# Fitting a nanobody to the helical face of a bacterial Hpt domain

The site on this bacterial Hpt domain-containing protein poses a problem of mixed chemistry. Its helices present leucines and a phenylalanine, a stretch of very small residues, a histidine, and both acids and bases. A binder has to cover the greasy parts while finding partners for the polar groups it buries.

Target sequence: MDELHWNREFALDQSGNDEEMLKELLELFHSSSGSDLERIKAAVAASDPEGLMQAAHSMKGAAASLGIEGVRSLAEELEKTGRQGGIAATADVARLDALLALAVSLDLR

Starting nanobody (VHH): QVKLEESGGGLVQAGGSLRLSCAASGSTFLIYQMGWFRQAPGKEREFVADIEVYEGDTYYADSVKGRFTIYRDNYKNTVYLQMNSLKPEDTAVYYCNAELLFGLGQYWGQGTQVTVSS

Predicted structure:
């Protein structure tokens, strides 16, 4: 089951129809989303809704730019939760972690 | 590299209006958010408004809500700030800002002076 719902055609168009550029952008996504995930975990541990909102916002933008809909939609949920003063449930953070692990292989496709 | 060019600043009487423009050029596909900050003499630079490139959501400082409107044109590379009901305390240099995806940083324009006389 493909929970990433990756729109490769959109991502390739964003990279100027350049397969090597798409690969480089996916590597940037993996690196930056890993950093954002650590920021999300830290915000949850510190009960910091603003930090949650900011890190999720950054991840949402990166996923949107490359058509990685599964990550984009979950990041949007976490961003909204933080904006409303809440903290993400442990299960949602674990889901995000799992989705990002699946995304590591996108540059092989 | 991204370059930002602001325009539209000037002198206006209190109660008047101005529209600022910011045109982005260069690697604009990396931009995920554009906005405006301002800095009055002797004060820290402060947030005014921004707009998300992909989702289109807008955010405003409380001091400008209801008076200022941020929007983008259909080409996505130019952002505007419509400033209505201007007050002397809006006097500042206004800076365009673009934030890049993937933690690649942000870019600033040179600034445009807005002066509101009483």
């Amino acid at each position: 089951m493909d929970e990433l719902h990756w729109n490769r055609e959109f991502a390739l168009d964003q990279s100027g129809n350049d397969e090597e550029m798409l690969k480089e952008l996916l590597e940037l996504f993996h690196s930056s989303s890993g950093s954002d995930l650590e920021r999300i975990k830290a915000a949850v541990a510190a009960s910091d809704p603003e930090g949650l909102m900011q890190a999720a916002h950054s991840m949402k933008g990166a996923a949107a730019s490359l058509g990685i809909e599964g990550v984009r939609s979950l990041a949007e949920e976490l961003e909204k939760t933080g904006r409303q003063g809440g903290i993400a449930a442990t299960a949602d953070v674990a889901r995000l972690d799992a989705l990002l692990a699946l995304a590591v292989s996108l540059d092989l496709r | 590299q991204v370059k930002l060019e602001e325009s539209g600043g000037g002198l206006v009487q209190a109660g008047g209006s101005l529209r600022l423009s910011c045109a982005a050029s260069g690697s604009t596909f990396l931009i995920y958010q554009m906005g405006w900050f301002r800095q009055a003499p002797g004060k820290e630079r402060e947030f005014v408004a921004d707009i998300e490139v992909y989702e289109g959501d807008t955010y405003y400082a409380d001091s400008v809500k209801g008076r200022f409107t941020i929007y983008r044109d259909n080409y996505k590379n130019t952002v505007y700030l419509q400033m209505n009901s201007l007050k002397p305390e809006d006097t500042a240099v206004y800076y365009c800002n673009a934030e890049l995806l993937f933690g690649l940083g942000q870019y600033w324009g040179q600034g445009t002076q807005v002066t509101v006389s009483s």

Nothing here has been tested at the bench: all structures and effects on binding are computed. Numbering is sequential along each chain rather than by an antibody scheme. Each variant is built on, and compared with, the best design so far, which I call the working design.

## 1. Tyr59Gln and Phe102Thr

The binder's Tyr59, in CDR2, hydrogen-bonds to and rests against target Arg83. Its Phe102, in CDR3, sits among target Leu28, Phe29, Ser32, Ala62 and Leu66.

Predicted affinity after these substitutions is greatly reduced, and no reliable binding pose emerges. Threonine is probably too small and polar for that mostly greasy patch, but the loss of the tyrosine could also contribute.

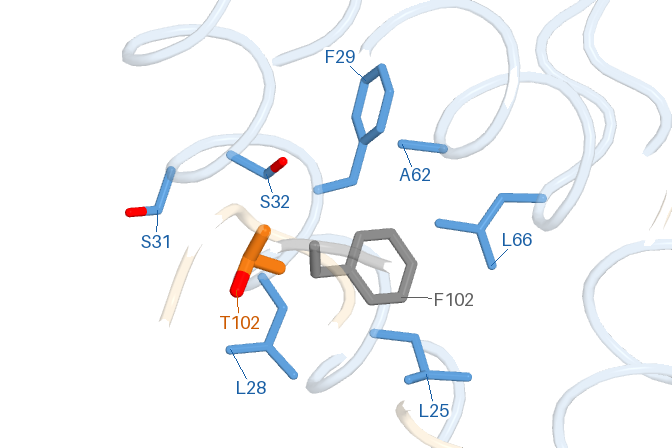
Phe102Thr near target Leu28, Phe29 and Leu66, with the old side chain gray, the new one orange and target residues blue. These views use one predicted model apiece and draw its polar contacts as dashes; the text follows the consensus of the predictions, so the two can differ.

## 2. Leu30Lys and Tyr59Thr

Leu30, in the binder's CDR1, only grazes target Leu25, while Tyr59 lies against target Arg83.

Adding this pair should make binding weaker. Neither new residue holds a lasting contact, although binder Asp57 gains a salt bridge to target Lys60. Losing the ring against the arginine is a plausible cost, but I cannot separate it from the new lysine's effect.

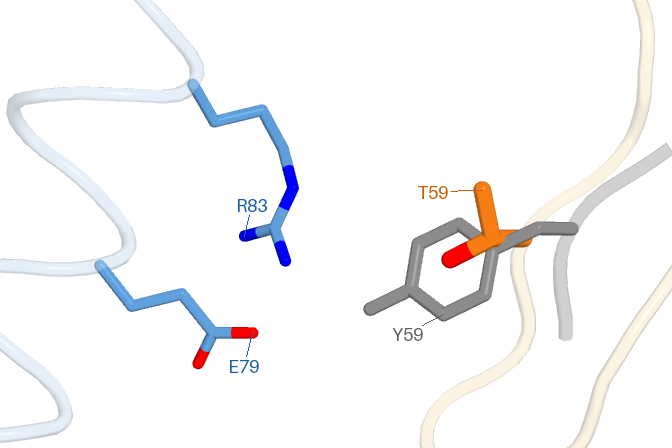
Tyr59Thr with target Glu79 and Arg83.

## 3. Leu101Lys

The binder's Leu101, in CDR3, lies over target Gly61 and Ser65.

With Leu101Lys, modelled affinity worsens sharply, and the complex has no dependable arrangement. Glycine leaves the helix surface open for a nonpolar side chain to cover. Lysine probably brings a charge into that space with nothing to compensate it.

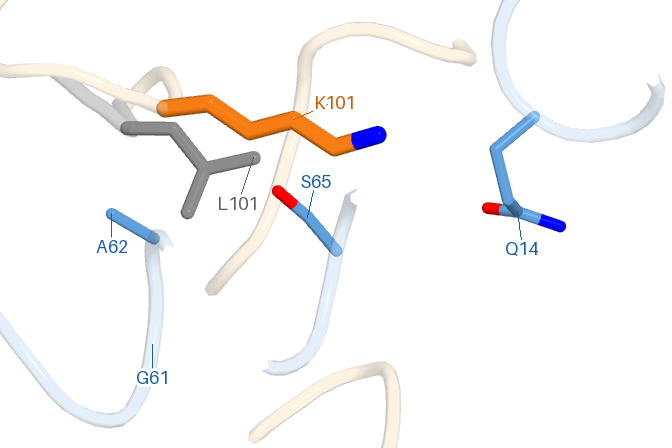
Leu101Lys with target Gln14, Gly61, Ala62 and Ser65.

## 4. Glu55Leu

Glu55, in the binder's CDR2, forms a salt bridge with target Arg72 but also sits near the like-charged target Glu76.

Glu55Leu is predicted to weaken binding. The leucine settles against target Lys60 and Ala64, while binder Tyr54 gives up packing on Ala64 and gains it on Gln14. The salt bridge appears to be worth more than the new packing and the relief from repulsion together.

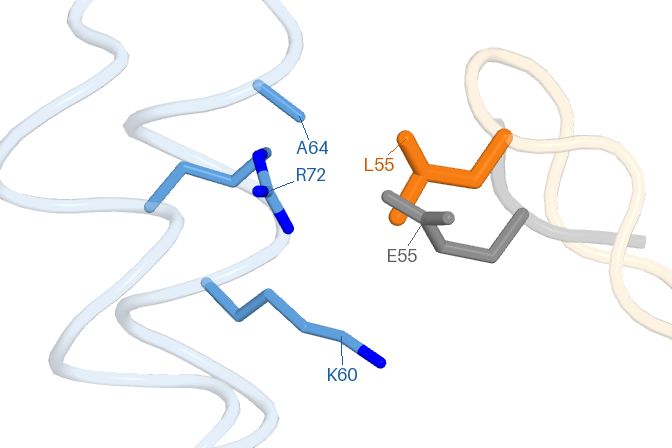
Glu55Leu with target Lys60, Ala64 and Arg72.

## 5. Tyr32Glu and Phe102Met

The binder's Tyr32, in CDR1, leans on target His57, and Phe102 occupies the patch around target Leu28 and Leu66.

This variant's engagement with the target likely fades drastically, with no convincing pose predicted. One ring gives way to a charge and the other to a flexible chain, and either change could be responsible.

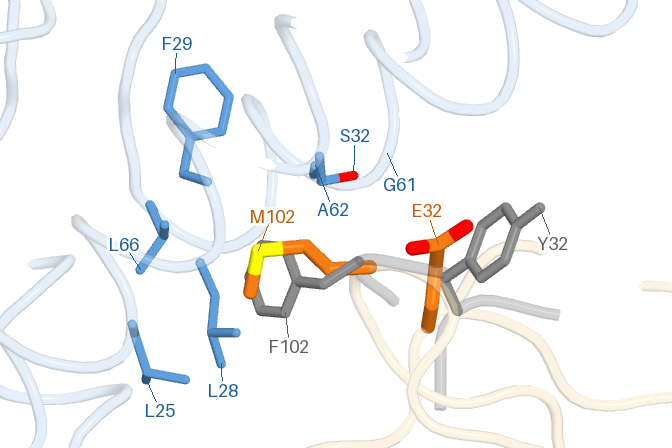
Phe102Met and Tyr32Glu with target Leu28, Phe29, Gly61 and Leu66.

## 6. Glu52Tyr

The binder's Glu52, in CDR2, hydrogen-bonds to and packs against target His57. It also forms a salt bridge with target Lys60, close to the acidic Glu79.

Against the target, Glu52Tyr is expected to perform worse than the working design. Tyrosine keeps the histidine contacts but cannot supply the bridge to Lys60, and binder Glu55 loses its bridge to Arg72 too. The lost charge pairing is the likely cause.

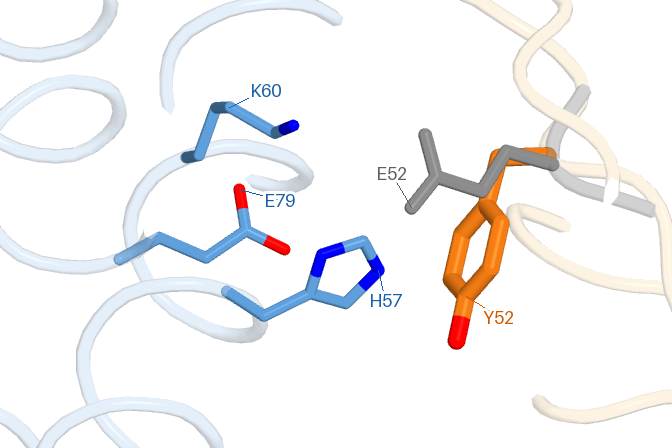
Glu52Tyr with target His57, Lys60 and Glu79.

## 7. Glu55Asp and Phe102Met

This variant shortens the binder acid that pairs with target Arg72 and replaces the ring lying against target Leu28, Phe29 and Leu66.

Computed affinity after the two substitutions is much lower, and the binder finds no credible placement. Aspartate may fall short of the arginine, but with methionine also present, this says little about aspartate alone.

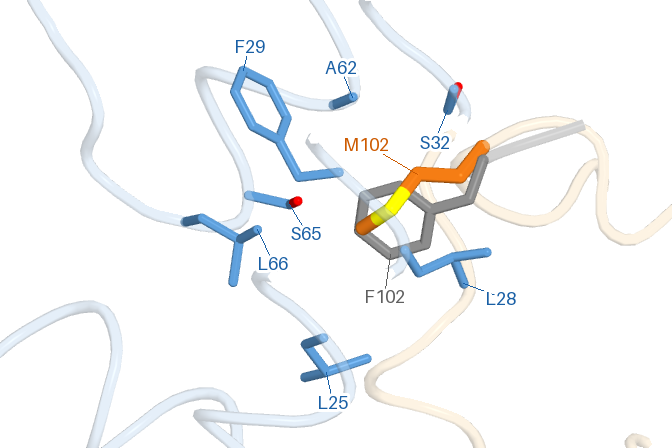
Phe102Met with target Leu28, Phe29, Ala62 and Leu66.

## 8. Gln33Asp

Gln33, in the binder's CDR1, hydrogen-bonds to target His57.

Adding Gln33Asp should make binding tighter, so this becomes the working design. Aspartate keeps the hydrogen bond, and the contacts alone do not explain the gain. A carboxylate may be a better partner for histidine, especially if the ring is partly protonated, and a shorter side chain has less freedom to lose.

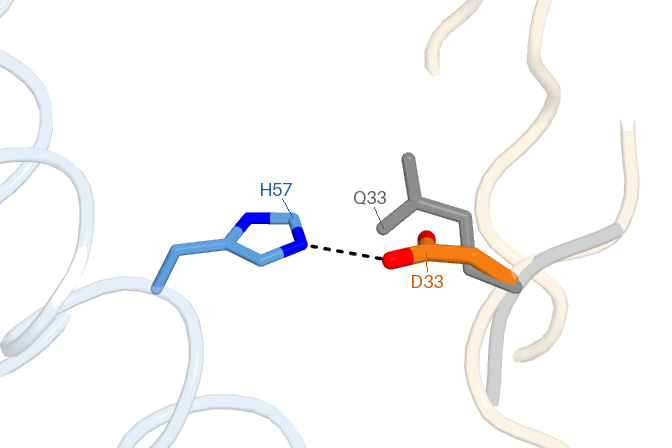
Gln33Asp with target His57.

## 9. Glu99Asp

The binder's Glu99, in CDR3, has no persistent contact with the target.

With Glu99Asp, predicted affinity is roughly maintained. Aspartate makes no steady contact either, so keeping the charge while trimming one methylene seems to matter little here. The substitution is not carried forward.

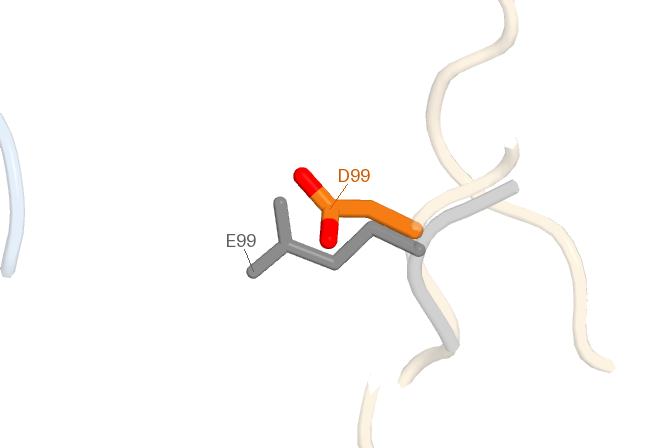
Glu99Asp, with no target residue close enough to be drawn.

## 10. Tyr54His and Phe102Met

Tyr54, in the binder's CDR2, hydrogen-bonds to target Gln14 and covers Ala64 and Ser65. Phe102 still sits in the target's nonpolar patch.

The pair is predicted to weaken binding severely, leaving no trustworthy pose. Histidine may lack the reach of the tyrosine hydroxyl. However, every variant containing Met102 so far has lost its pose, so I would not pin this on position 54.

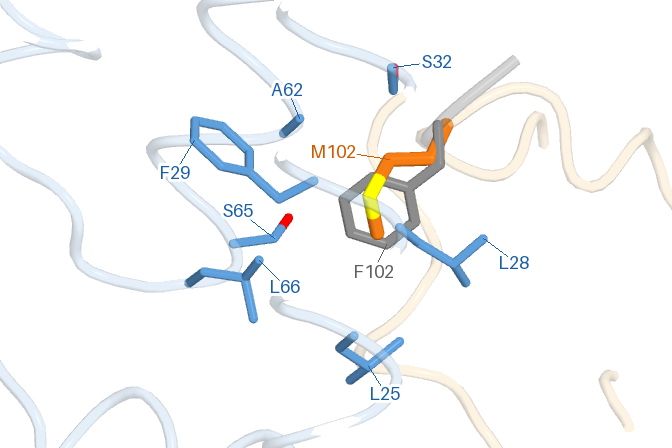
Phe102Met with target Leu28, Phe29, Ser65 and Leu66.

## 11. Tyr32His and Met34Ile

In the working design, binder Tyr32 hydrogen-bonds to the backbone and side chain of target His57, and packs against that residue and Gly61. Binder Met34, also in CDR1, makes no regular target contact.

This variant's predicted engagement with the target intensifies, and both substitutions are carried forward. His32 reproduces the tyrosine's contacts, Ile34 stays out of the interface, and binder Asp57 gains a salt bridge to target Lys60. That bridge also appeared in the poorer variant 2, so it guarantees nothing. A smaller residue at 32 may fit better, or isoleucine may steady the loop.

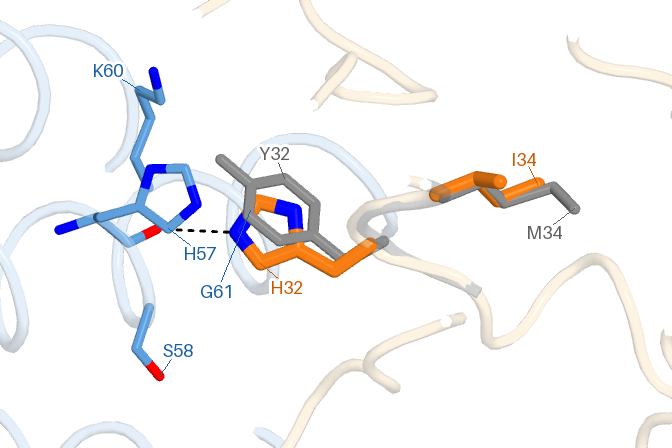
Tyr32His and Met34Ile with target His57, Ser58, Lys60 and Gly61.

## 12. Phe102Leu

Binder Phe102 now contacts target Leu28, Phe29, Ala62 and Leu66.

Against the target, Phe102Leu is computed to perform far worse than the working design, with no well-defined pose. Since this substitution comes alone, it shows that being hydrophobic is not enough. The patch probably suits a flat ring's shape and reach better than a shorter, branched chain.

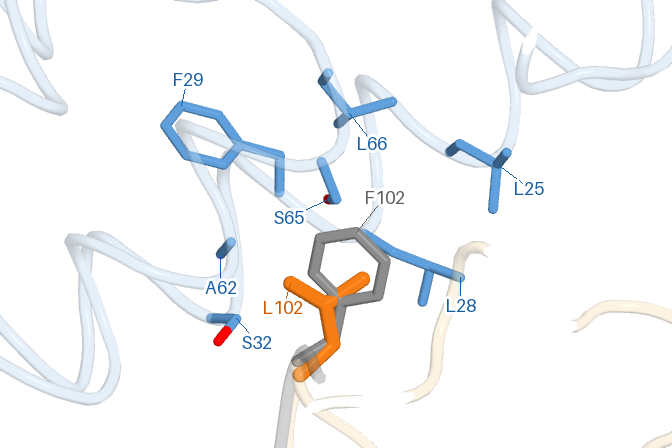
Phe102Leu with target Leu28, Phe29, Ala62 and Leu66.

## 13. Glu52Leu and Phe102Trp

The binder's Glu52 engages target His57 and Lys60, while Phe102 lies against the target's Leu28 and Leu66 patch.

Predicted affinity after these substitutions falls steeply, and the model cannot place the binder with confidence. Leucine can form neither the hydrogen bond nor the salt bridge, and tryptophan may be too bulky. Their effects cannot be told apart.

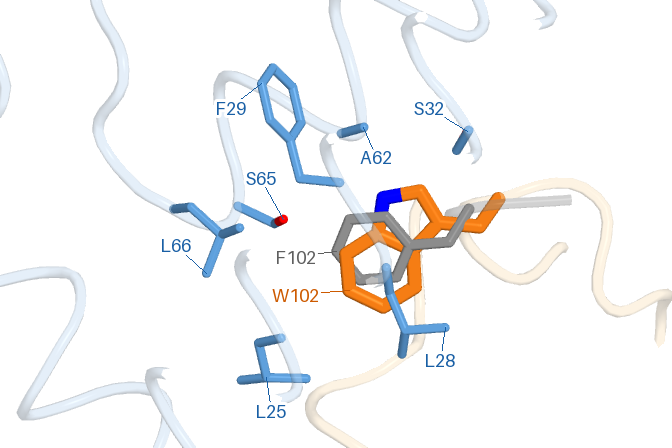
Phe102Trp with target Leu28, Phe29, Ala62 and Leu66.

## 14. His32Asn and Asp57Asn

Binder His32 hydrogen-bonds to target His57 and packs against it and Gly61. Binder Asp57, in CDR2, pairs with target Lys60 but lies near the acidic Glu76.

Adding both asparagines should make binding tighter, and this becomes the working design. Yet Asn32 only brushes target His57, Ser58 and Gly61, Asn57 only skims Lys60 and Glu76, and binder Glu52 loses its hydrogen bond to the histidine. The contacts do not account for the gain. Less crowding at 32 or less repulsion from Glu76 might, but neither substitution is tested alone.

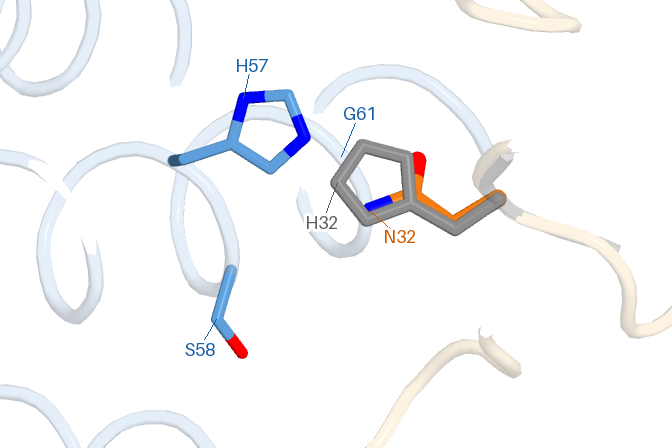
His32Asn with target His57, Ser58 and Gly61.

## 15. Phe102Met

Methionine now comes by itself, replacing the binder ring that touches target Leu28, Phe29, Ala62 and Leu66.

With Phe102Met, modelled affinity worsens, though a pose survives. Methionine reaches the same residues and target Ser32 as well, but a flexible chain probably fills the space less snugly than a rigid ring. This suggests it contributed to the losses in variants 5, 7 and 10, although the background has since changed.

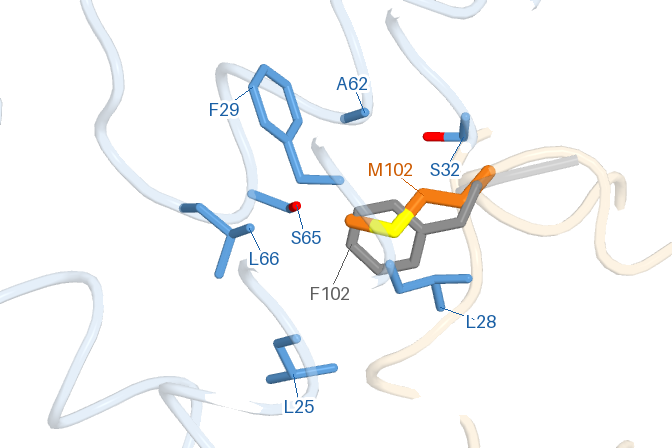
Phe102Met with target Leu28, Phe29, Ser32, Ala62 and Leu66.

## 16. Leu30Phe and Phe102His

Binder Leu30 makes only glancing contact with target Leu25, and Phe102 remains in its nonpolar patch.

Together, these substitutions are predicted to weaken binding. Phe30 packs against target Leu25 and Leu28, while His102 hydrogen-bonds to target Ser32 but loses Leu66. The binder's own Phe29 gains packing on target Gln14 and Leu25, and Leu101 trades Ser65 for Ala62. Burying a polar ring may cost more than the new contacts return, though Phe30 could share the blame.

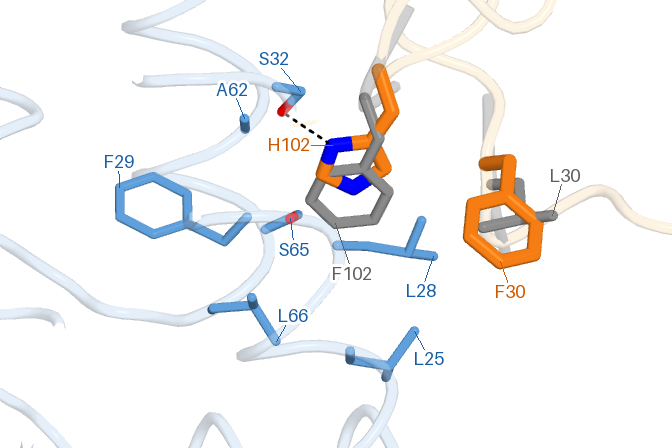
Phe102His and Leu30Phe with target Leu25, Leu28, Ser32 and Leu66.

## What this target wants from a binder

The best design overall is variant 14, which differs from the start by Tyr32Asn, Gln33Asp, Met34Ile and Asp57Asn. It is predicted to bind far better than the starting nanobody, with a confidently modelled interface.

Final sequence: QVKLEESGGGLVQAGGSLRLSCAASGSTFLINDIGWFRQAPGKEREFVADIEVYEGNTYYADSVKGRFTIYRDNYKNTVYLQMNSLKPEDTAVYYCNAELLFGLGQYWGQGTQVTVSS

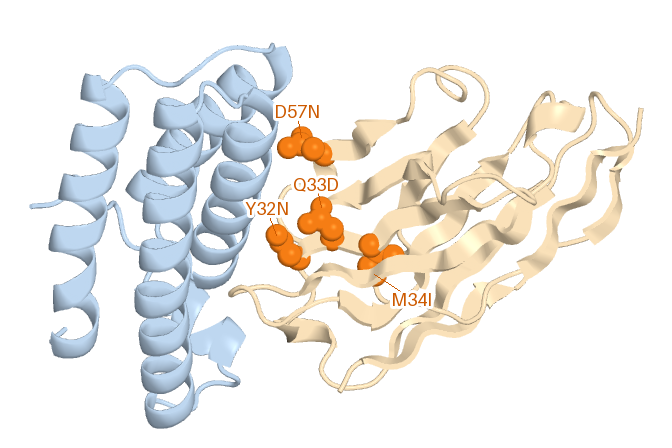
The final complex, with the target pale blue, the binder pale orange and side chains that differ from the start as orange spheres.

In CDR3, the predictions favor phenylalanine at binder position 102, against target Leu28, Phe29, Ala62 and Leu66, and leucine at 101, over Gly61 and Ser65. Avoid lysine at 101 and aliphatic stand-ins at 102. Threonine, tryptophan and histidine also fare poorly at 102, though only in paired substitutions.

On the polar side, they favor binder acids with specific target partners: Asp33 with His57, Glu52 with Lys60, and Glu55 with Arg72. Avoid trading those glutamates for bulk or grease. Binder Tyr54, at target Gln14 and Ser65, and Tyr59, against Arg83, look worth keeping, although neither is changed alone.

At binder positions 32 and 57, the predictions favor small neutral amides, with isoleucine at 34, but only as parts of combinations. Extra contacts are no goal in themselves here, since the best design gives up hydrogen bonds and a salt bridge and is still predicted to bind more tightly.